# Changes to a nanobody against an MTTase N-terminal domain

The target is the MTTase N-terminal domain of tRNA-2-methylthio-N(6)-dimethylallyladenosine synthase from Chlorobium luteolum.

Target sequence: RRFYIQTFGCQMNEADSGIIARVLLDAGFRRADTEQDADVVLLNTCAVRENAVEKIAHLLEHLKGAKKRRKTLQVGVLGCVPQHQREEMFSRFPAIDFIAGPDSYRRLPSLIDDAAS

Starting nanobody, numbered sequentially along the chain: QWQLVESGGGLVQAGGSLRLSCTASGFTFSDYNMGWYRQTAGNEREWVAWIFSSGNAIYADSVKGRFTISRDNAKNTVYLQMNSLKPEDTAVYYCAASSEFPRGPRAIDYWGQGTPVTVSS

A model of the two together, with the target as the first chain:
């Protein structure tokens, strides 16, 4: 399975994207060059800033359309997002299949593979 | 050892009501988002409702206004009050738990065994 990571915002998110990629590569996933080529699209954000939420909103609306064509496409939102924002995003954006925080990054292969079983 | 046990399913006439319960053990219930899924033969489990660890709830469009999810952390129990039932609601209903925010059935941490609900016309 191929993954694509879109990283938003700060320096900590770039480092976290490297960790996320390492975990997935070690588990046998491969990078996709674009979100069009991915089976799993991961949006790595720290949405404490309102601008970050609006940036991902446009991408999530695009991915909603992509999921209609590709029934197996998974979309996850990652990052240190406060609890009330996680609830809001999950409620507002039906394209999101899961939201997971930094404590769950090492579990990502499990979360994705559990969905396949 | 974790466990989720559903109850309250059965046969009901269209327009009627049922209340499902799910009692949890073996994990810290108050830390988990709790939800209900349903499944008809030959199909994947369909999300019905979530109630977050905060107590806030969201619903699938097909059940909004008819179903209410609630939780009692002191009893480790989540409920689904199903009103104005339709034949299309006929399914096996599964309790679900996750420490994260999954929407599809594939990323659920814990599943119950299911309780059947039949809505006759």
């Amino acid at each position: 399975r191929r993954f694509y990571i879109q990283t938003f915002g700060c320096q900590m998110n770039e480092a976290d994207s490297g960790i996320i990629a390492r975990v997935l590569l070690d588990a046998g996933f491969r990078r996709a060059d674009t979100e069009q080529d991915a089976d799993v699209v991961l949006l790595n954000t720290c949405a404490v800033r309102e601008n970050a939420v609006e940036k991902i909103a446009h991408l999530l609306e695009h991915l909603k359309g992509a999921k209609k064509r590709r029934k197996t496409l998974q979309v996850g939102v990652l990052g240190c997002v406060p609890q009330h924002q996680r609830e809001e995003m999950f409620s507002r954006f039906p394209a999101i299949d899961f939201i997971a925080g930094p404590d769950s990054y090492r579990r990502l292969p499990s979360l994705i593979d559990d969905a396949a079983s | 050892q974790w466990q989720l046990v559903e109850s309250g399913g059965g046969l009901v006439q269209a327009g009627g009501s049922l209340r499902l319960s799910c009692t949890a053990s073996g994990f810290t219930f108050s830390d988990y988002n709790m939800g209900w899924y349903r499944q008809t033969a030959g199909n994947e489990r369909e999300w019905v409702a979530w109630i977050f660890s905060s107590g806030n709830a969201i619903y699938a469009d097909s059940v909004k206004g008819r179903f209410t999810i609630s939780r009692d952390n002191a009893k480790n129990t989540v409920y689904l009050q199903m009103n104005s039932l339709k034949p299309e609601d006929t399914a096996v209903y599964y309790c679900a738990a996750s420490s994260e925010f999954p929407r599809g059935p594939r990323a659920i941490d814990y599943w119950g065994q299911g309780t059947p609900v039949t809505v006759s016309s």

All structures and effects on binding here are computed predictions, not measurements.

## 1. Position 54

The first mutant changes S to H at position 54, putting an imidazole ring in the binder's CDR2. The baseline, for now the starting design, has no reliable placement on the target, so the partners of S54 are unknown. The change is predicted to hurt binding. The mutant cannot be placed either, and no contact explains the loss.

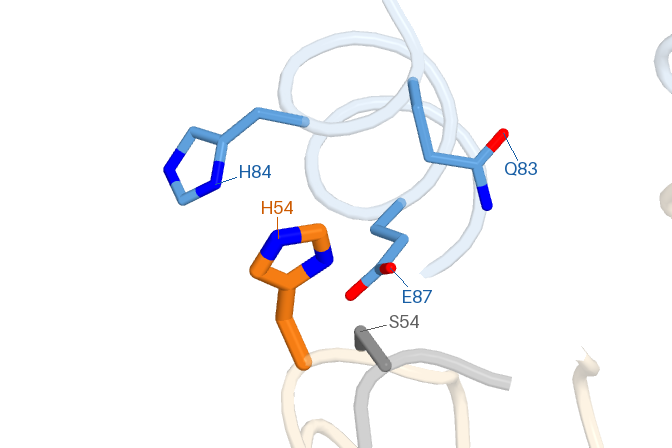
S to H at position 54, with the old side chain in gray, the new one in orange, and target Q83, H84 and E87 in blue. Each close-up shows one of several predicted models, with close polar atoms joined by dashes; a bond that most other predictions lack is treated as absent in the text.

## 2. Position 103

R to I at position 103 trades a long, positive CDR3 side chain, its contacts unknown, for a branched hydrocarbon. With this change on the binder, predicted binding is down against the baseline. The pose stays uncertain, so a role for the lost charge or hydrogen-bond donors is only a guess.

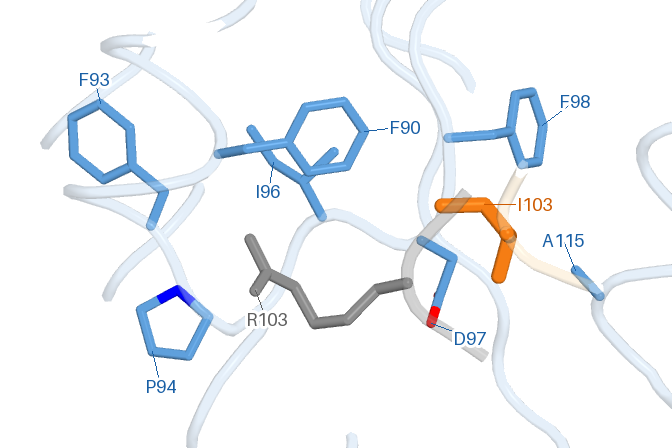
R to I at position 103, with target F90, F93, P94, I96 and D97.

## 3. Positions 52 and 56

F to W at position 52 enlarges a CDR2 ring, and N to S at position 56 shortens a polar side chain. Neither old residue has known partners. The bottom line on the pair is poorer predicted binding. No dependable pose emerges, and the two effects cannot be separated.

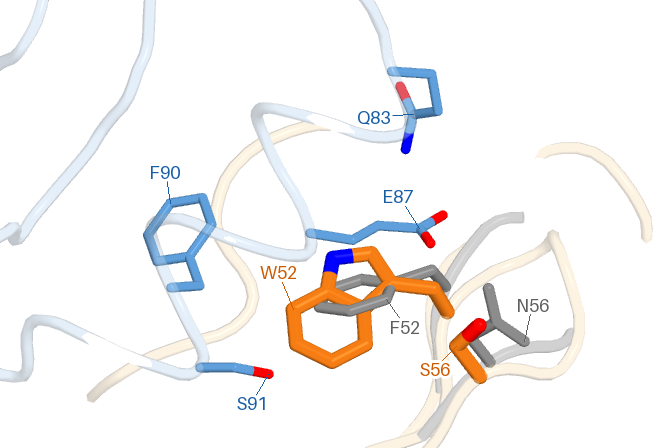
F to W at position 52 and N to S at position 56, with target Q83, E87, F90 and S91.

## 4. Position 52

F to M at position 52 replaces the same CDR2 ring with a flexible, hydrophobic chain. This weakens modelled binding to the target. The binder still has no clear docking site, which leaves the cause open.

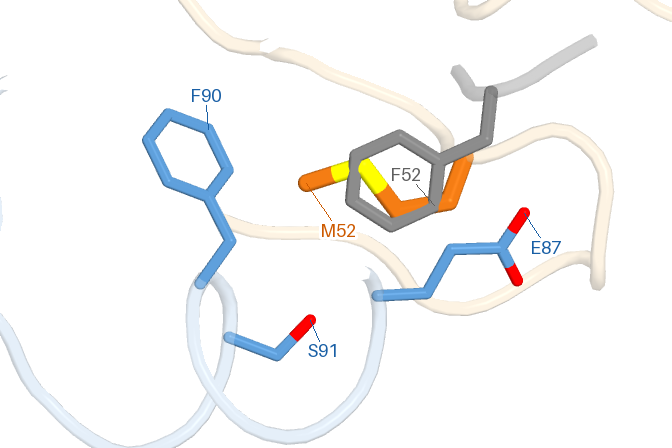
F to M at position 52, with target E87, F90 and S91.

## 5. Positions 56 and 106

Evaluated here are N to D at position 56, adding negative charge to CDR2, and R to K at position 106, keeping a positive charge in CDR3. The old contacts are undefined. This binder is expected to bind more weakly than the baseline. Its placement is too doubtful to show why.

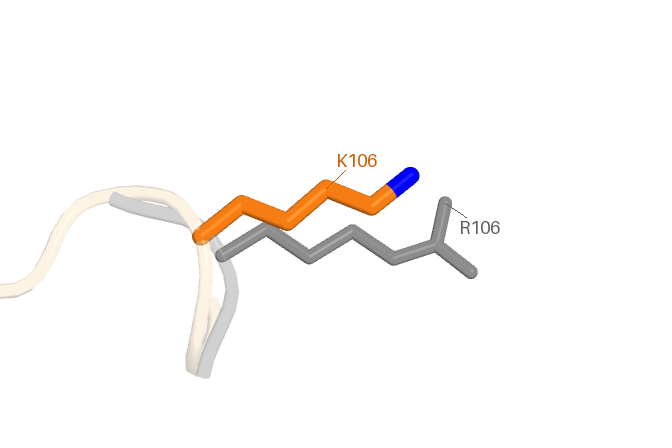
R to K at position 106, with the old binder laid onto the new pose and no target residue close enough to draw.

## 6. Positions 56, 103 and 106

N to D at position 56 now comes with R to Q at position 103 and R to I at position 106, all at sites without established contacts. In this binder, the combination reduces predicted binding. Each change makes the net charge more negative, which may matter, but no trustworthy pose supports the idea.

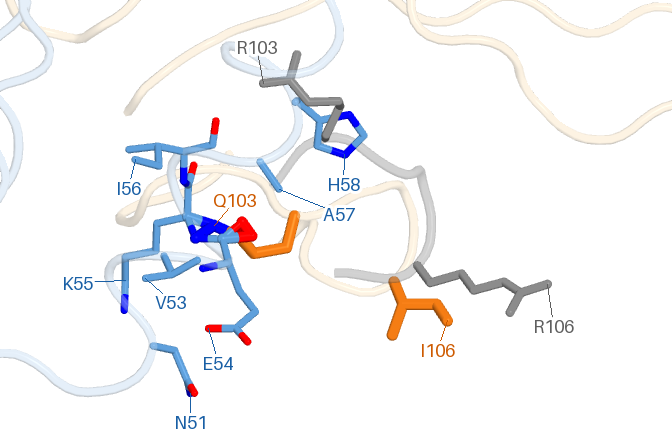
R to Q at position 103 and R to I at position 106, with the old binder laid onto the new pose near target V53, E54, K55 and H58.

## 7. Position 101

F to V at position 101 swaps a CDR3 ring, whose partners are unresolved, for a small branched group. The change hurts computed binding. The loss of aromatic surface is a possible reason, though the complex remains ill defined.

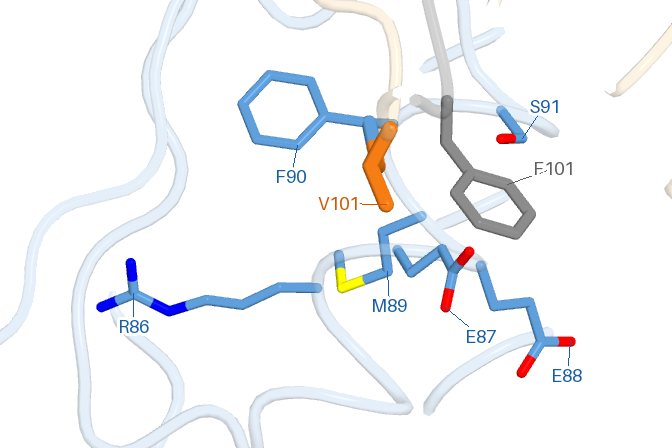
F to V at position 101, with the old binder laid onto the new pose near target R86, E87 and F90.

## 8. Position 106

R to Y at position 106 puts a neutral ring in place of a CDR3 charge with no assigned partner. With tyrosine on the binder, predicted binding is down from the baseline. There are no reliable new contacts to account for this.

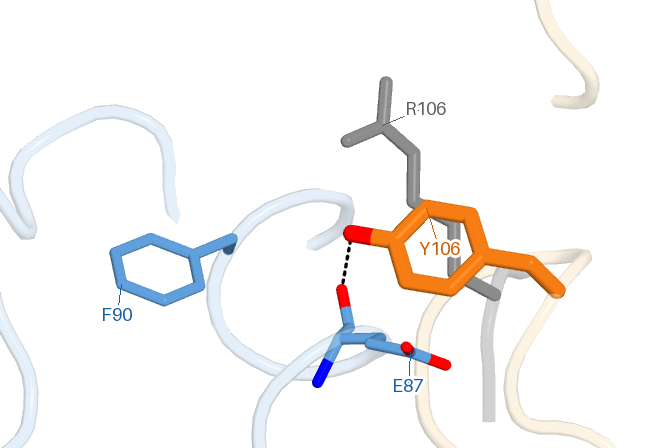
R to Y at position 106, with the old binder laid onto the new pose near target E87 and F90.

## 9. Positions 58, 101 and 106

I to W at position 58 adds bulk to CDR2. In CDR3, F to Y at position 101 adds a hydroxyl and R to N at position 106 removes a charge. What the old residues touch is unknown. The net result is poorer modelled binding. The pose is unsettled, and no single change can be blamed.

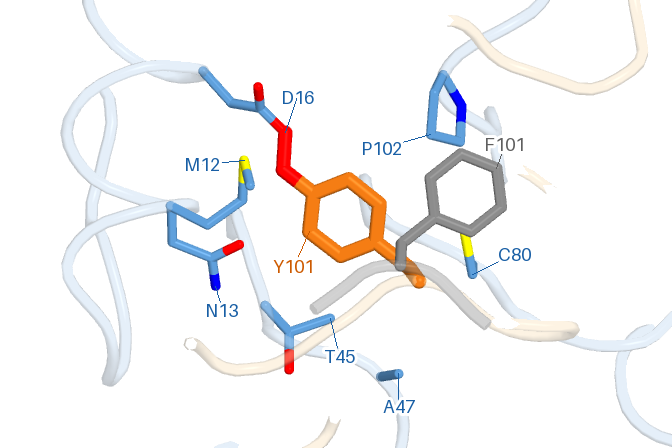
F to Y at position 101, with the old binder laid onto the new pose near target M12, N13, D16 and C80.

## 10. Positions 100, 101 and 107

E to Y at position 100, F to K at position 101 and A to K at position 107 make the still unplaced CDR3 considerably more positive. Together they are predicted to weaken binding to the target. Without a credible pose, the effects of charge and shape cannot be told apart.

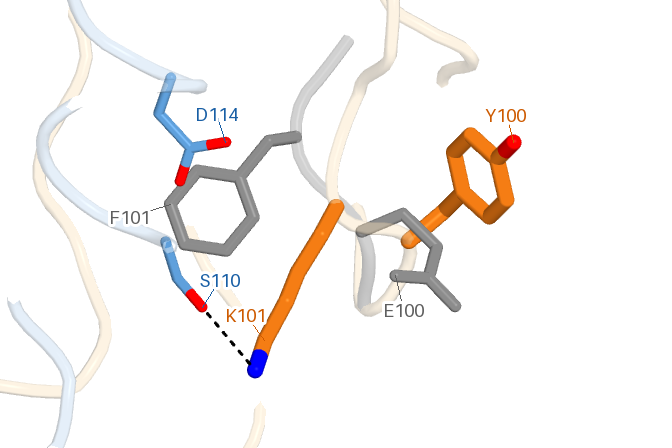
E to Y at position 100 and F to K at position 101, with the old binder laid onto the new pose near target S110 and D114.

## 11. Positions 52 and 100

Under evaluation are F to N at position 52, turning a CDR2 ring into a small amide, and E to D at position 100, shortening a CDR3 acid. Neither has defined contacts in the baseline. This binder is predicted to bind more weakly. Its uncertain placement offers no explanation.

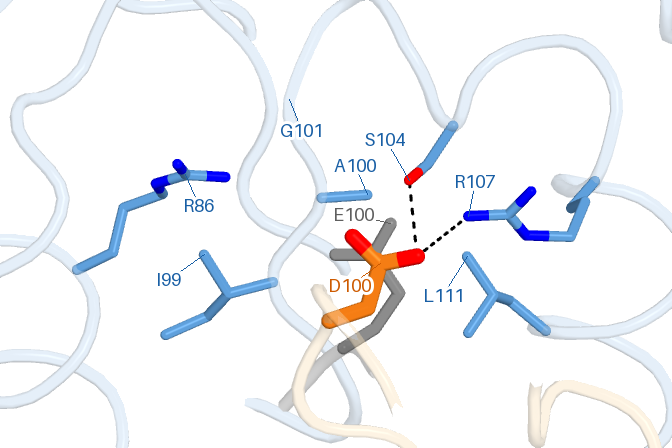
E to D at position 100, with target R86, A100, G101 and S104.

## 12. Positions 56 and 99

N to R at position 56 and S to D at position 99 give opposite charges to neutral CDR2 and CDR3 sites whose partners are unknown. In this binder, the pair does not appreciably alter predicted binding, and it is not kept. The pose remains unresolved. The changes could each be harmless, or they could offset one another.

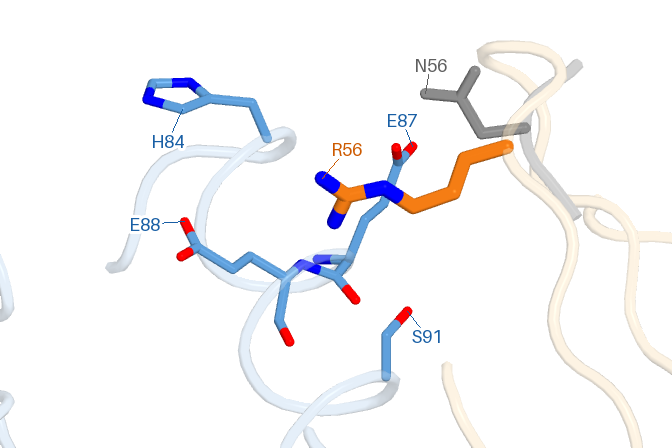
N to R at position 56, with target H84, E87, E88 and S91.

## 13. Positions 56 and 106

N to H at position 56 puts a ring in CDR2, while R to A at position 106 trims a CDR3 side chain to a methyl group. The old contacts are again undetermined. The double change is expected to hurt binding. No clear interface forms to suggest a cause.

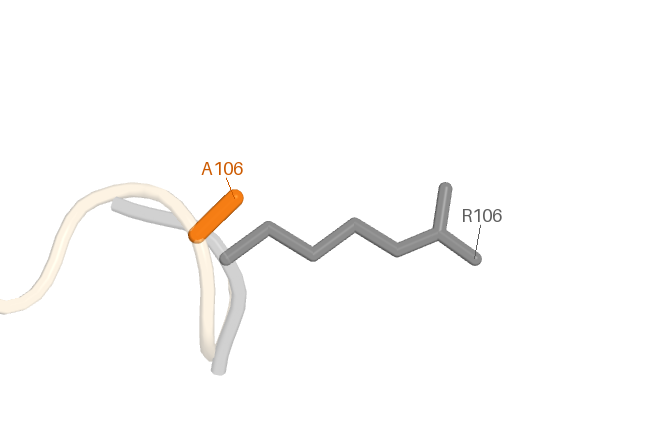
R to A at position 106, with the old binder laid onto the new pose and no target residue near enough to show.

## 14. Position 102

P to V at position 102 removes a ring that constrains the CDR3 backbone and has no known target contact. With valine on the binder, predicted binding is far up against the baseline, and this mutant becomes the new baseline.

The binder now has a defined pose, in which V102 only grazes target F90, D97, F98 and L111. Such light contact hardly explains so large a gain. Next door, however, binder F101 makes a backbone-to-backbone hydrogen bond with target I99. Proline restricts backbone angles and lacks an amide hydrogen, so removing it plausibly lets the loop lie against this target strand.

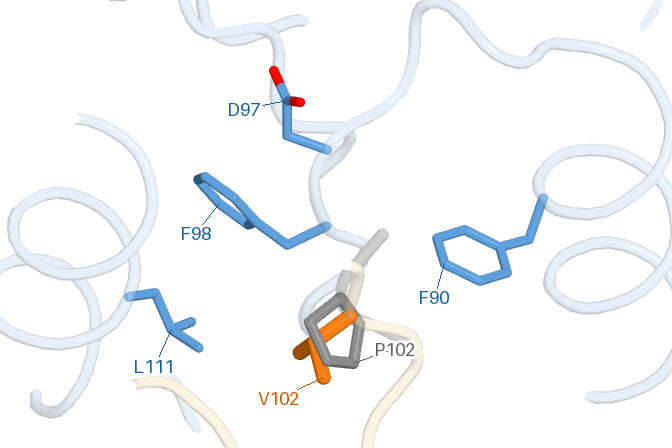
P to V at position 102, with target F90, D97, F98 and L111.

## 15. Positions 101 and 102

F to T at position 101 and V to S at position 102 make this part of CDR3 smaller and more polar. In the baseline, F101 rests against target Q83, R86, E87, F90 and I99 and bonds to the I99 backbone, while V102 brushes target F90, D97, F98 and L111. The bottom line is far poorer predicted binding.

The defined pose is lost. Small hydroxyl side chains probably cannot cover the nonpolar surface around target F90 and I99, although the share of each change is unknown.

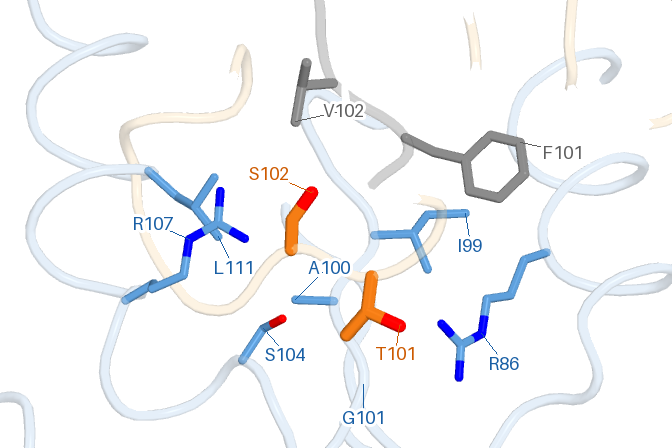
F to T at position 101 and V to S at position 102, with the mutant laid onto the earlier pose near target R86, I99, A100 and L111.

## 16. Positions 58 and 107

I to V at position 58 and A to G at position 107 each remove one carbon. In CDR2, I58 lies against target F90 and S91. In CDR3, A107 contacts target L111 and D114, with a backbone hydrogen bond to D114. The pair strengthens predicted binding to the target, and both changes are carried forward.

V58 keeps the same partners, while G107 only skims target L111. Elsewhere, binder R103 gains a hydrogen bond to the backbone of target F93 and contact with target P94, and binder R106 loses its hydrogen bond to target S117. Glycine's flexibility may let CDR3 settle in a way that suits R103, but neither change is tested alone.

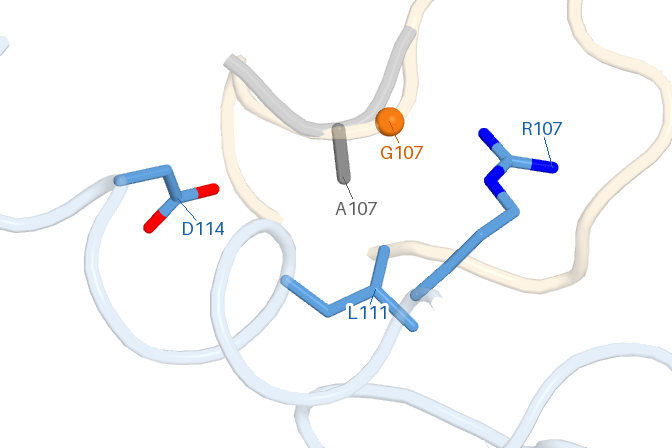
A to G at position 107, with target R107, L111 and D114.

## 17. Position 101

Evaluated alone, F to Y at position 101 adds a hydroxyl to the CDR3 ring that sits among target Q83, R86, E87, F90 and I99. This binder is predicted to bind about as strongly as the baseline, which stays as it is.

Y101 keeps the backbone bond to target I99 and most of the packing, losing target Q83 but gaining a hydrogen bond to target E87. That bond may only repay the cost of taking water away from the polar groups. The shared ring seems to matter more than the hydroxyl.

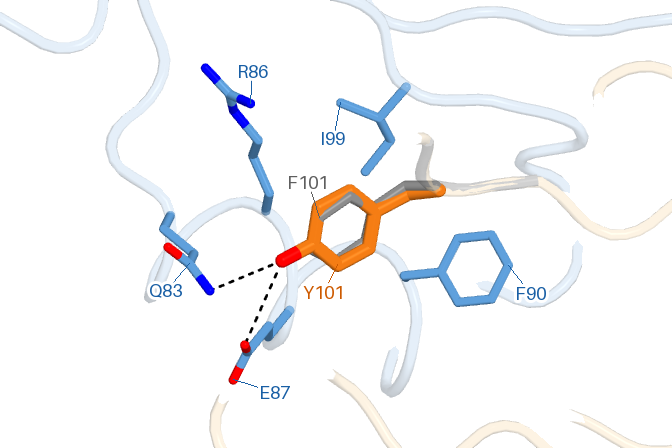
F to Y at position 101, with target Q83, R86, E87, F90 and I99.

## 18. Positions 52, 56 and 101

This mutant combines F to N at position 52, N to R at position 56 and F to Y at position 101. In the baseline's CDR2, F52 leans on target E87 and F90, and N56 hydrogen-bonds to E87. F101 occupies its site between the target helix and I99. In this binder, the changes boost modelled binding, and all three enter the baseline.

R56 lies along target E87 and forms a salt bridge with it, while N52 makes only glancing contact with target Q83 and E87. Y101 packs as in the previous mutant and keeps its backbone bond, but has no hydrogen bond to E87. Binder S54 loses its own bond to that acid. Meanwhile, framework W47 reaches target F90, binder V58 reaches target E87, and binder E100 forms a salt bridge with target R86.

Better charge pairing is a likely reason, perhaps helped by the room freed at position 52. Since tyrosine alone is neutral, the gain appears to need at least one CDR2 change, but it cannot be assigned to either.

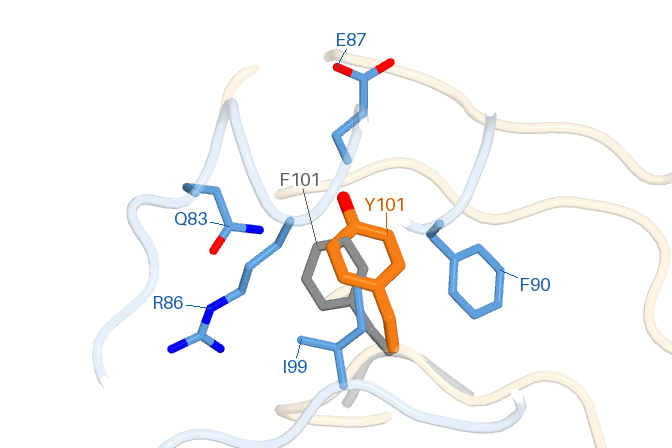
F to Y at position 101 in this mutant, with target Q83, R86, E87, F90 and I99.

## 19. Positions 58 and 109

V to R at position 58 puts a long, charged side chain where CDR2 fits against target E87, F90 and S91. D to Y at position 109 replaces the CDR3 acid that forms a salt bridge with target R107. The double change is predicted to hurt binding severely, and it is not kept.

The binder can no longer be placed reliably. Tyrosine cannot preserve the salt bridge, and arginine may crowd the target helix despite the nearby acid. Either or both could be responsible.

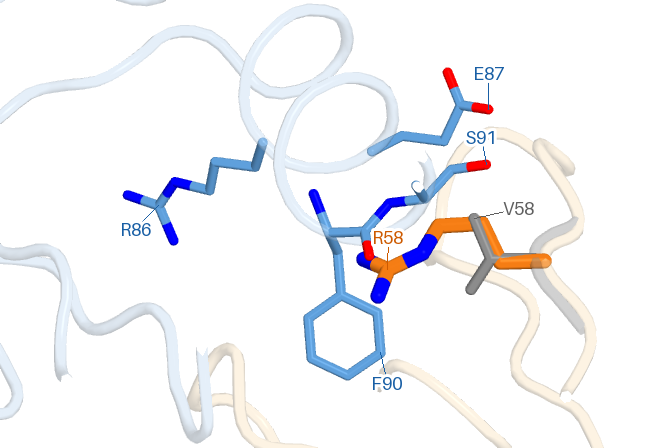
V to R at position 58, with the mutant laid onto the earlier pose near target R86, E87, F90 and S91.

## What the predictions favor

The best design is mutant 18, with a confidently modelled interface and far better predicted binding than the start. It carries F to N at position 52, N to R at position 56, I to V at position 58, F to Y at position 101, P to V at position 102 and A to G at position 107.

Final sequence: QWQLVESGGGLVQAGGSLRLSCTASGFTFSDYNMGWYRQTAGNEREWVAWINSSGRAVYADSVKGRFTISRDNAKNTVYLQMNSLKPEDTAVYYCAASSEYVRGPRGIDYWGQGTPVTVSS

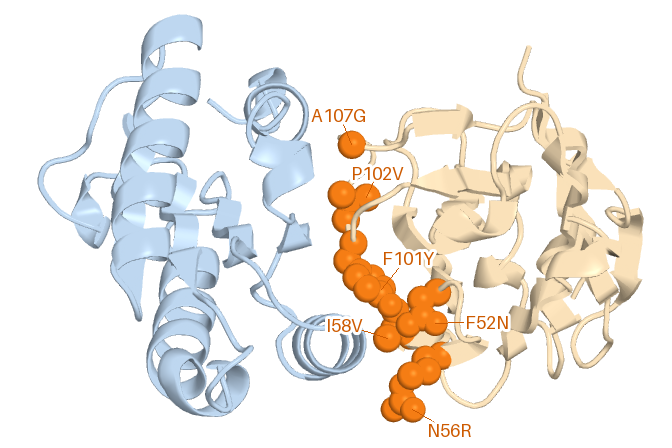
The whole final complex, with the target in pale blue, the binder in pale orange and the side chains that differ from the start as orange spheres.

The predictions favor a CDR3 that can pair its backbone with the target's, binder Y101 with target I99 and binder R103 with target D97. Position 101 suits an aromatic ring, either F or Y. At position 102, valine in place of proline gives the clearest single gain and ends up against target F98. Arginine suits position 103, where it hydrogen-bonds to the target backbone at F90, F93, P94 and I96.

They also favor nonpolar cover for target F90, supplied by binder W47, W50, V58 and Y101, with complementary charges around it. Binder R56 pairs with target E87, binder E100 with target R86, and binder D109 with target R107. Binder S99 also hydrogen-bonds to target R107, and binder R106 rests on target L111 and D113. Small residues at binder positions 58 and 107 are favored as a pair.

The predictions argue most strongly against proline at position 102, small polar residues at 101 and 102 together, and arginine at 58 combined with tyrosine at 109. Every mutant that replaces binder E100, R103 or R106 also fares worse, though that evidence comes from designs with uncertain poses, often carrying several changes at once.